Engineer: The target is a response regulatory domain-containing protein from Candidatus Marinimicrobia.

Target sequence: MNQTEKTFADYKGTENVLVVEDEEMTRNMVTEILEGLGYTVLNAPNAETAIEISDDFEDDIHLLLSDVIMPLMNGKQLSNQLAMSRPTMKVLFMSGYTDNMLAPYGILEENIHFLQKPFSVKILTQKVRETLDS

Starting minibinder: QLIEFPEEDEPYATQALLFAAKHSRELARHFLHNPEDAQELIDIFKRHPAGSPEADRLAREVFRRVERRLRQ

Predicted starting complex, target first:
């Protein structure tokens, strides 16, 4: 019953979100969509920059939205490292269908939240709100 | 706030927004909030596959017109 007429207003928020995505086009789109819903968005093109941003940011980061497959430090490793100083931070991974190698990263576990690429505006906004509310 | 797209248009709207975001964050923001301009891009991607030279040329012309309006 409560799913009858969900709109973007149902997916609004004011939380702080760290977006980690190496592809500039996707990073820009995600940033503009989430900012349009009221979120504060920090974004980084890779894990190393994300760590620097997290270390410098003096408020909570409520959600990490990160690519899974990244060179040097993958999204799971990044999430584990950030969780050491931010234990209440939620995590949402972005993955493509061709990322059939997710099992070695331990990301196919039952309680892991995913956003499958390609994703629509509606699916992105819905999954972010669901993850934050989990 | 953000415009909502009919379900049949969602794939094209996503393609249009990705292409706009490649050009600039300002354009992506504009199209998220302006249905008439967003519909023009959607219509282009319905007629021409994303990544095709035709889609690229037509979408960039829309961007130039929108950018001129935003600068006034």
């Amino acid at each position: 019953m409560n799913q009858t007429e969900k709109t973007f207003a149902d997916y609004k928020g004011t939380e702080n979100v760290l977006v980690v995505e190496d592809e500039e086009m996707t990073r820009n789109m995600v940033t503009e969509i989430l900012e349009g819903l009221g979120y504060t968005v920090l974004n980084a093109p890779n894990a190393e920059t994300a760590i620097e941003i997290s270390d410098d940011f003096e408020d909570d980061i409520h959600l990490l939205l990160s690519d899974v497959i990244m060179p040097l430090m993958n999204g799971k490793q990044l999430s584990n490292q950030l969780a050491m100083s931010r234990p209440t931070m939620k995590v949402l991974f972005m993955s493509g269908y061709t990322d059939n190698m997710l099992a070695p990263y331990g990301i196919l576990e039952e309680n892991i939240h995913f956003l499958q690429k390609p994703f629509s505006v509606k699916i992105l906004t819905q999954k972010v709100r669901e993850t934050l509310d989990s | 706030q953000l415009i909502e797209f009919p379900e049949e248009d969602e794939p094209y709207a996503t393609q249009a927004l990705l292409f706009a975001a490649k050009h600039s964050r300002e354009l992506a923001r504009h199209f998220l909030h302006n249905p008439e301009d967003a519909q023009e891009l959607i219509d282009i991607f319905k007629r021409h596959p994303a990544g095709s030279p035709e889609a690229d040329r037509l979408a960039r012309e829309v961007f130039r017109r929108v950018e001129r309006r935003l600068r006034q």

Analyst: All structures and binding changes discussed here are computed predictions, with no measurement behind them.

Engineer: The first step swaps K22->M and R29->Y in the binder. What happens?

Analyst: The pair is predicted to be very harmful and is dropped. Binder K22, in a loop, rests against target M25, while binder R29, in helix 2, forms a salt bridge with target E32. The variant has no reliable placement on the target. Losing the bridge is a plausible cause, though either swap could contribute.

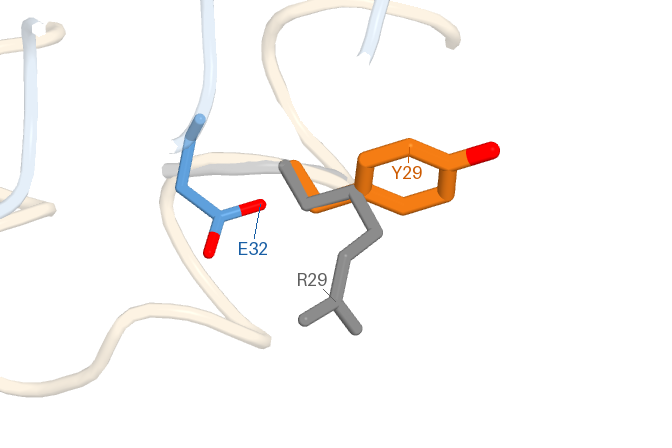
R29->Y beside target E32, overlaid on the earlier pose, with the old side chain gray, the new one orange and the target blue. Dashes in these pictures mark polar contacts in a single prediction; only those that persist from model to model count as bonds in the text.

Engineer: Back on the starting design, what about E4->V, T14->W and L18->Y?

Analyst: Computed binding goes down sharply, so none stays. Binder loop residue E4 lies against target T7; in helix 1, binder T14 meets target S120, and binder L18 meets target M25 and M29. The new contacts are uncertain, but two large rings on one helix face may crowd the interface.

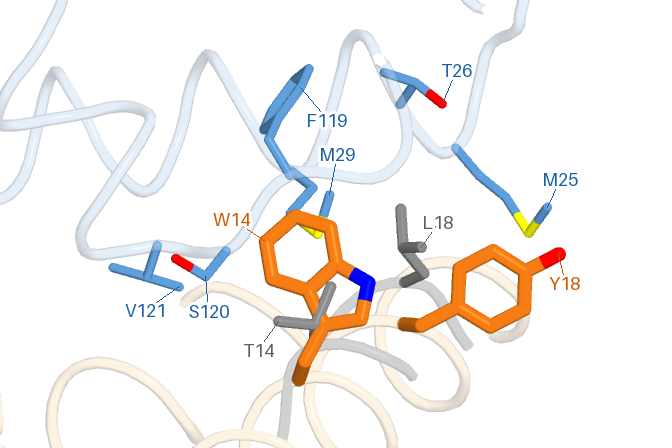
T14->W and L18->Y near target M25, M29 and S120.

Engineer: And Q1->E with K22->R?

Analyst: That comes out behind in the prediction and is set aside. Binder Q1 only grazes target K12 and G36, and arginine keeps the charge of the lysine beside target M25. With no dependable pose for the variant, the loss is unexplained.

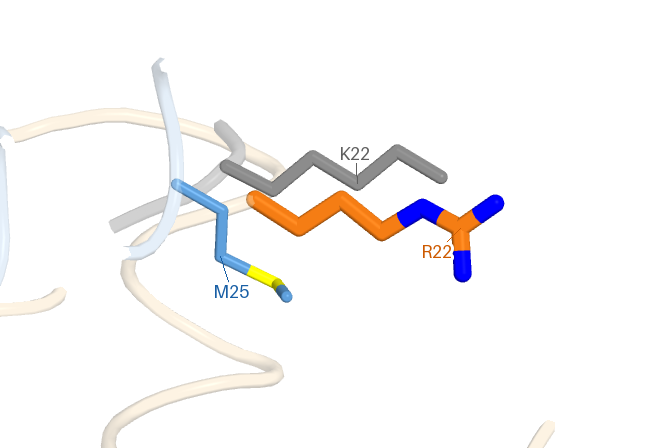
K22->R beside target M25.

Engineer: What does H33->R do alone?

Analyst: It is predicted to be helpful and enters the best design so far. The histidine, in helix 2, has no lasting contact, whereas the longer arginine just reaches target G36. Binder L2 also gains packing against target I33, so the benefit may come partly from how the binder settles.

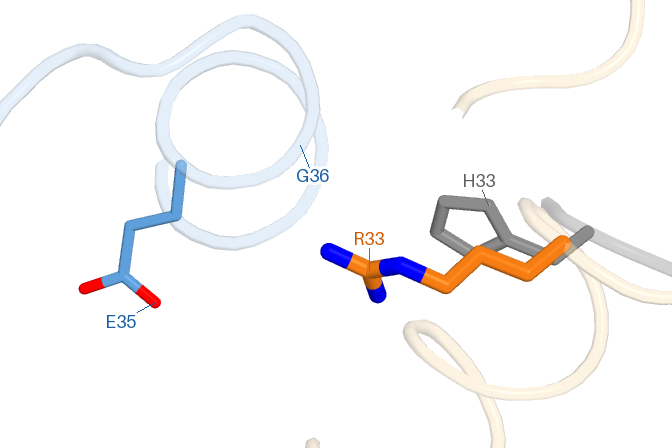
H33->R near target E35 and G36.

Engineer: Next come I3->F, E4->F, T14->V and K22->R.

Analyst: Together they are predicted to be strongly deleterious, and all are discarded. Binder I3 and T14 touch the target only lightly, and binder K22 still meets target M25. Binder E4 lies against target T7 and F8 and hydrogen-bonds to the latter's backbone. A phenylalanine side chain cannot make that bond, which may matter, but four swaps and an uncertain pose leave the cause open.

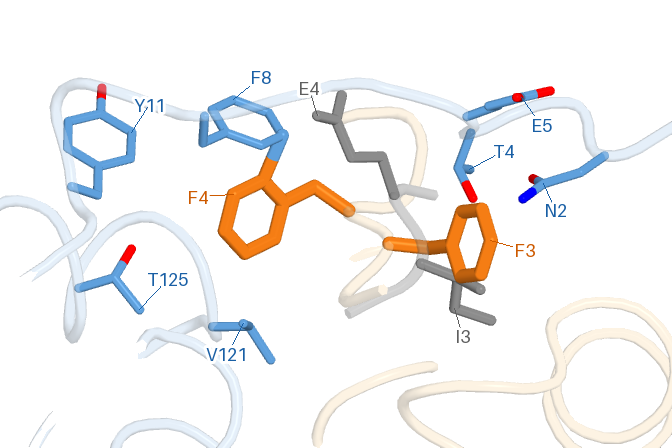
E4->F and I3->F near target E5, F8 and Y11.

Engineer: How do L17->F and H23->G fare?

Analyst: The variant is inferior by the score and is not kept. In helix 1, binder F17 retains leucine's contact with target M29 and adds target V121. Binder loop position 23 makes no stable contact either way. Binder E10 and T14 gain packing against target K122 and S120, respectively, so the contacts do not explain the decline.

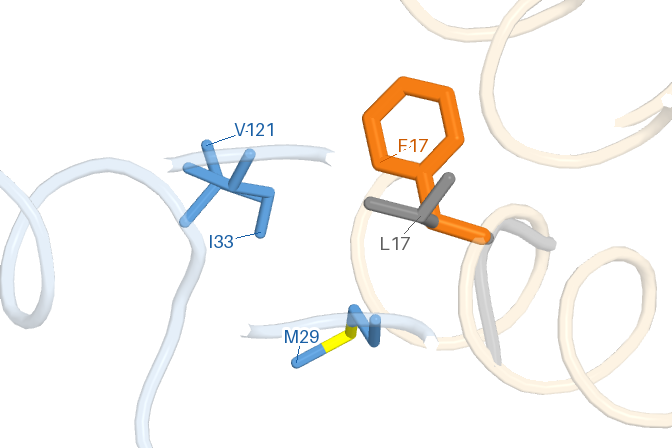
L17->F among target M29, I33 and V121.

Engineer: What about T14->D and R25->K?

Analyst: They come out far behind in the prediction and are dropped. Binder R25, in helix 2, lies against target N28 and bridges to target E32 and E35. Lysine keeps the charge but may span two carboxylates less well. Aspartate would also put a charge near the target's nonpolar M29, F119 and V121. Both ideas are inferences, as the variant's position is unresolved.

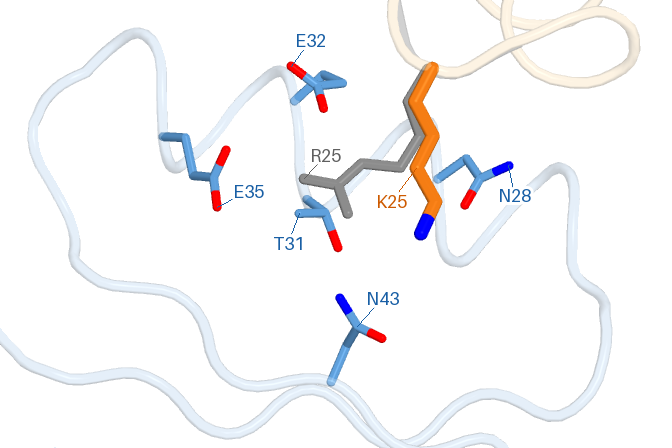
R25->K overlaid on the earlier pose, near target N28, E32 and E35.

Engineer: Suppose L17->F comes with I3->V.

Analyst: Computed binding goes up, and both swaps carry forward. Binder V3 brushes target F8 as isoleucine does, and binder F17 again spans target M29 and V121. This time binder F5 also meets target F8, and binder E10 hydrogen-bonds to the backbone of target V121 and K122. A ring plausibly suits that nonpolar patch, but the outcome evidently depends on the accompanying swap.

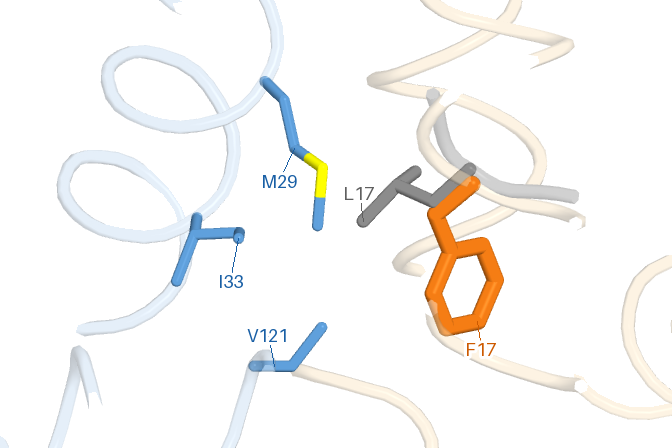
L17->F with target M29, I33 and V121.

Engineer: The next step combines Q1->E, E10->Q, T14->N and R29->E.

Analyst: That set is predicted to be very harmful, and none is retained. Beforehand, binder Q1 skims target G36, binder T14 rests on target S120, and binder E10 hydrogen-bonds to that serine and the backbone just after it. No trustworthy pose emerges afterward. Glutamine may accept those bonds less well, and glutamate at binder position 29 would probably repel target E32.

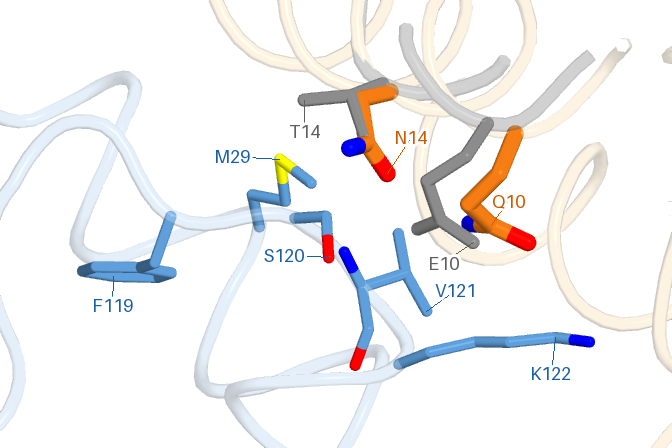
E10->Q and T14->N overlaid on the earlier pose, near target S120, V121 and K122.

Engineer: What comes of T14->Y with H23->G?

Analyst: Computed binding goes down steeply, so neither stays. Binder position 14 trades target S120 for target M29, P118 and F119. Meanwhile binder E10 loses its bonds to the target backbone, and binder F5 leaves target F8. Accommodating the ring here may displace its neighbours.

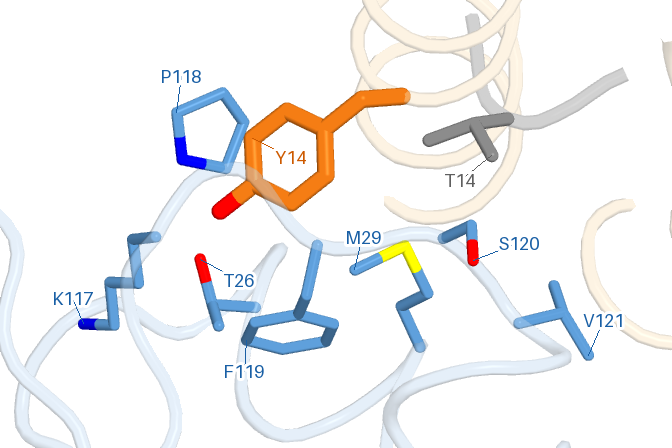
T14->Y near target M29, P118, F119 and S120.

Engineer: And T14->Y with D9->E?

Analyst: This pair is far inferior by the score and is rejected. Binder loop position 9 stays clear of the target, and the tyrosine again meets target M29, P118 and F119. Binder L18 gains target T26, and binder L2 trades target G36 for V121, but binder E4 loses its hold on target T7 and F8. Again, the ring may be unsettling other contacts.

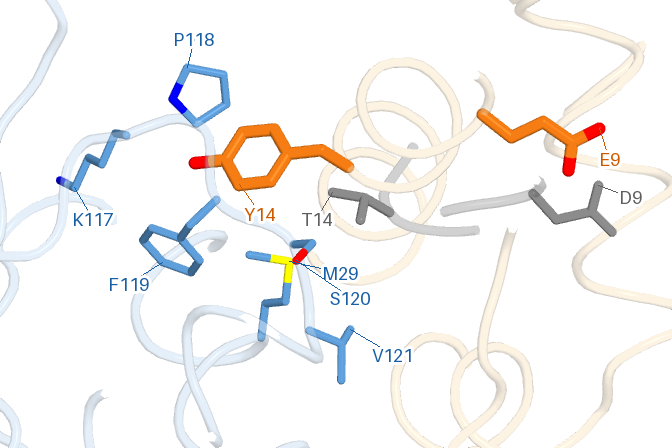
T14->Y and D9->E with target M29, P118 and F119.

Engineer: How about E7->Y, L18->A, A21->Q and R29->K?

Analyst: The combination is predicted to be highly deleterious and is left behind. It removes the like-charge pairing of binder E7 with target E5, but also shortens binder L18 and enlarges binder A21, both lying against target M25 and M29. Lysine could also alter the bridge to target E32. Poorer packing is plausible, though there is no credible pose to check.

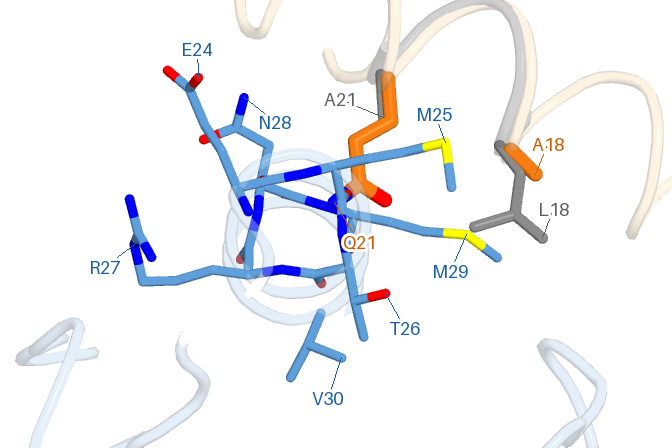
A21->Q and L18->A overlaid on the earlier pose, near target M25, N28 and M29.

Engineer: What do L18->E and K22->R give?

Analyst: They come out ahead in the prediction and join the best design so far. Binder E18 still lies against target M25 and M29, perhaps through its methylene groups, and binder R22 still meets target M25. The unchanged contacts do not account for the gain.

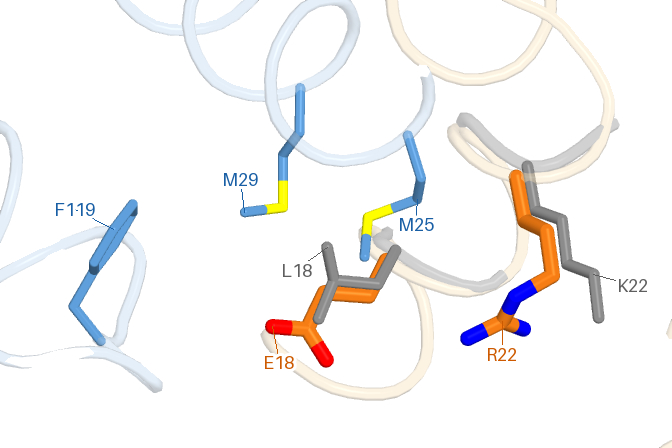
L18->E and K22->R near target M25, M29 and F119.

Engineer: Then H23->G with F63->A?

Analyst: The pair is predicted to be beneficial, and both stay. Neither the binder's loop position 23 nor its position 63, in helix 4, holds a target contact before or after. Glycine allows unusual backbone angles and alanine removes bulk, so the effect may lie in the binder's own shape.

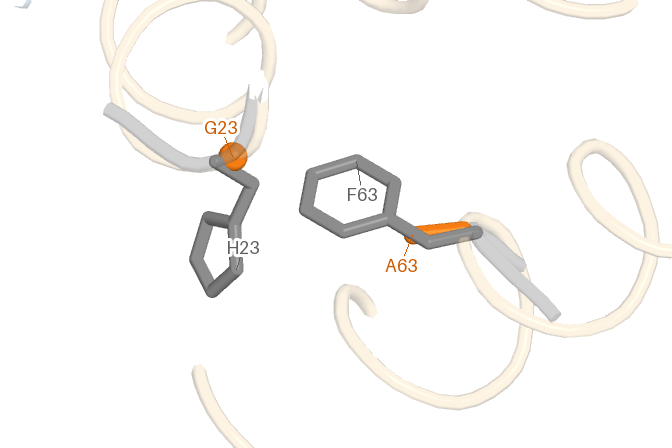
H23->G and F63->A, with no target residue near enough to draw.

Engineer: Now take T14->Y, E18->L, F19->K and I42->V.

Analyst: That variant is superior by the score, and all four carry forward. Binder T14 touches target S120 and bonds to the backbone of target V121; the tyrosine instead covers target M29, I33, F119, S120 and V121. Binder L18 keeps both methionine contacts, and binder positions 19 and 42 stay off the interface.

Binder E4 gains a salt bridge to target K122, binder F17 regains target M29, and the backbone of binder G23 bonds to target N28, while binder L2, F5 and E10 give up contacts. Unlike before, the ring reaches target I33 rather than P118. It may sit better in this altered binder, but no single swap can take the credit.

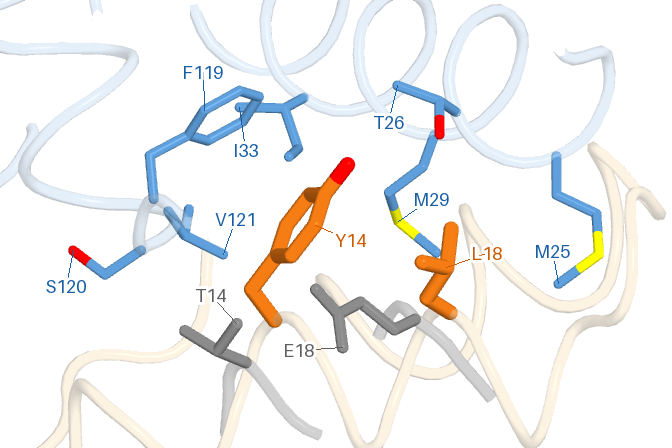
T14->Y and E18->L with target M25, M29, I33, F119 and V121.

Engineer: What happens with Y14->V and F17->L?

Analyst: Computed binding goes down a long way, so both rings stay. Binder V14 reaches only target S120 and V121, while binder L17 keeps target M29. Binder E10 recovers its bond to target S120, but binder E4 loses links to target T7, F8 and K122. The smaller side chains probably underfill the nonpolar patch, though their separate effects are unknown.

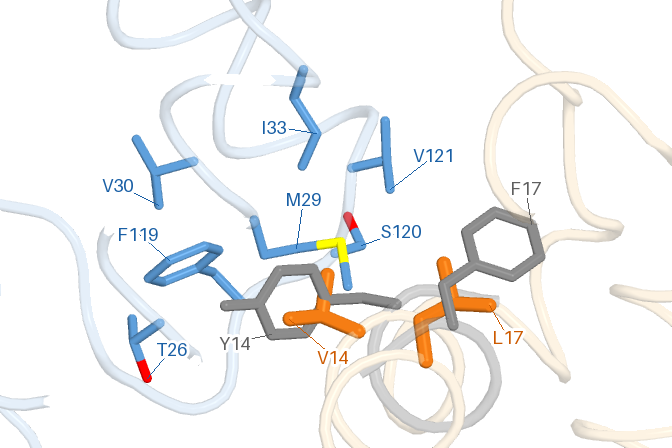
Y14->V and F17->L near target M29, I33, F119 and V121.

Engineer: And D9->E, P35->R and D56->E?

Analyst: These are predicted to be helpful and are kept. They sit in a binder loop, helix 3 and helix 4, with no persistent target contact before or after. Binder E10 gains packing against target K122, and binder L32 loses target M29, which offers no clear explanation.

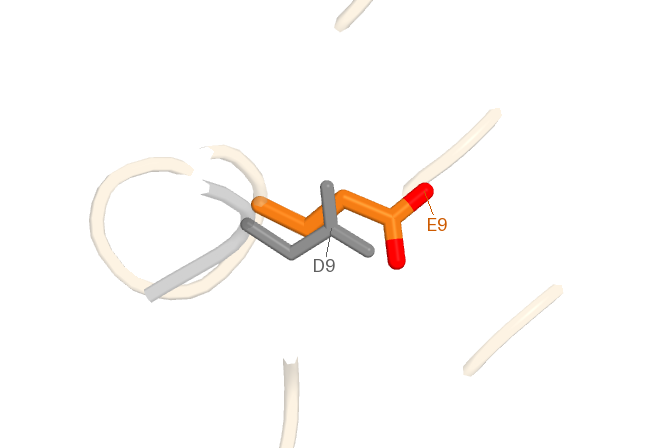
D9->E, with no target residue close enough to show.

Engineer: Which design is best overall?

Analyst: The one from that step. It comes out far ahead of the start in the prediction, with a confidently modelled interface.

Final sequence: QLVEFPEEEEPYAYQAFLKAARGSRELARHFLRNREDAQELVDIFKRHPAGSPEAERLAREVARRVERRLRQ

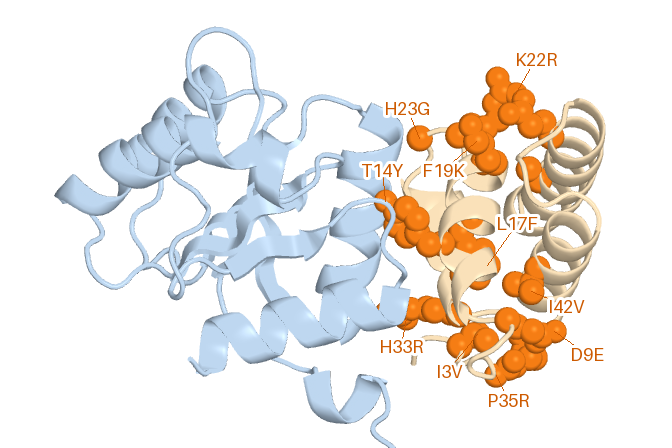
The final complex, with the target pale blue, the binder pale orange and side chains that differ from the start as orange spheres.

Engineer: So what does this target want from a binder?

Analyst: The predictions favor nonpolar cover over target M25, M29, I33, F119 and V121, supplied by binder Y14, F17, L18, A28 and L32, with binder L2 against target F8 and L37. Around that patch, they favor arginines at binder 25 and 29 facing the target's acidic E32 and E35 region, and glutamates at binder 4 and 10 engaging the target's F8 backbone, S120 and K122. Binder G23 adds a backbone bond to target N28.

They disfavor variants that replace those arginines or glutamates, put aspartate or asparagine at binder 14, or shrink both rings, although all these swaps come in combinations. Context matters too: tyrosine at 14, phenylalanine at 17 and glycine at 23 each appear in both winning and losing binders, so each is best judged together with the sequence around it.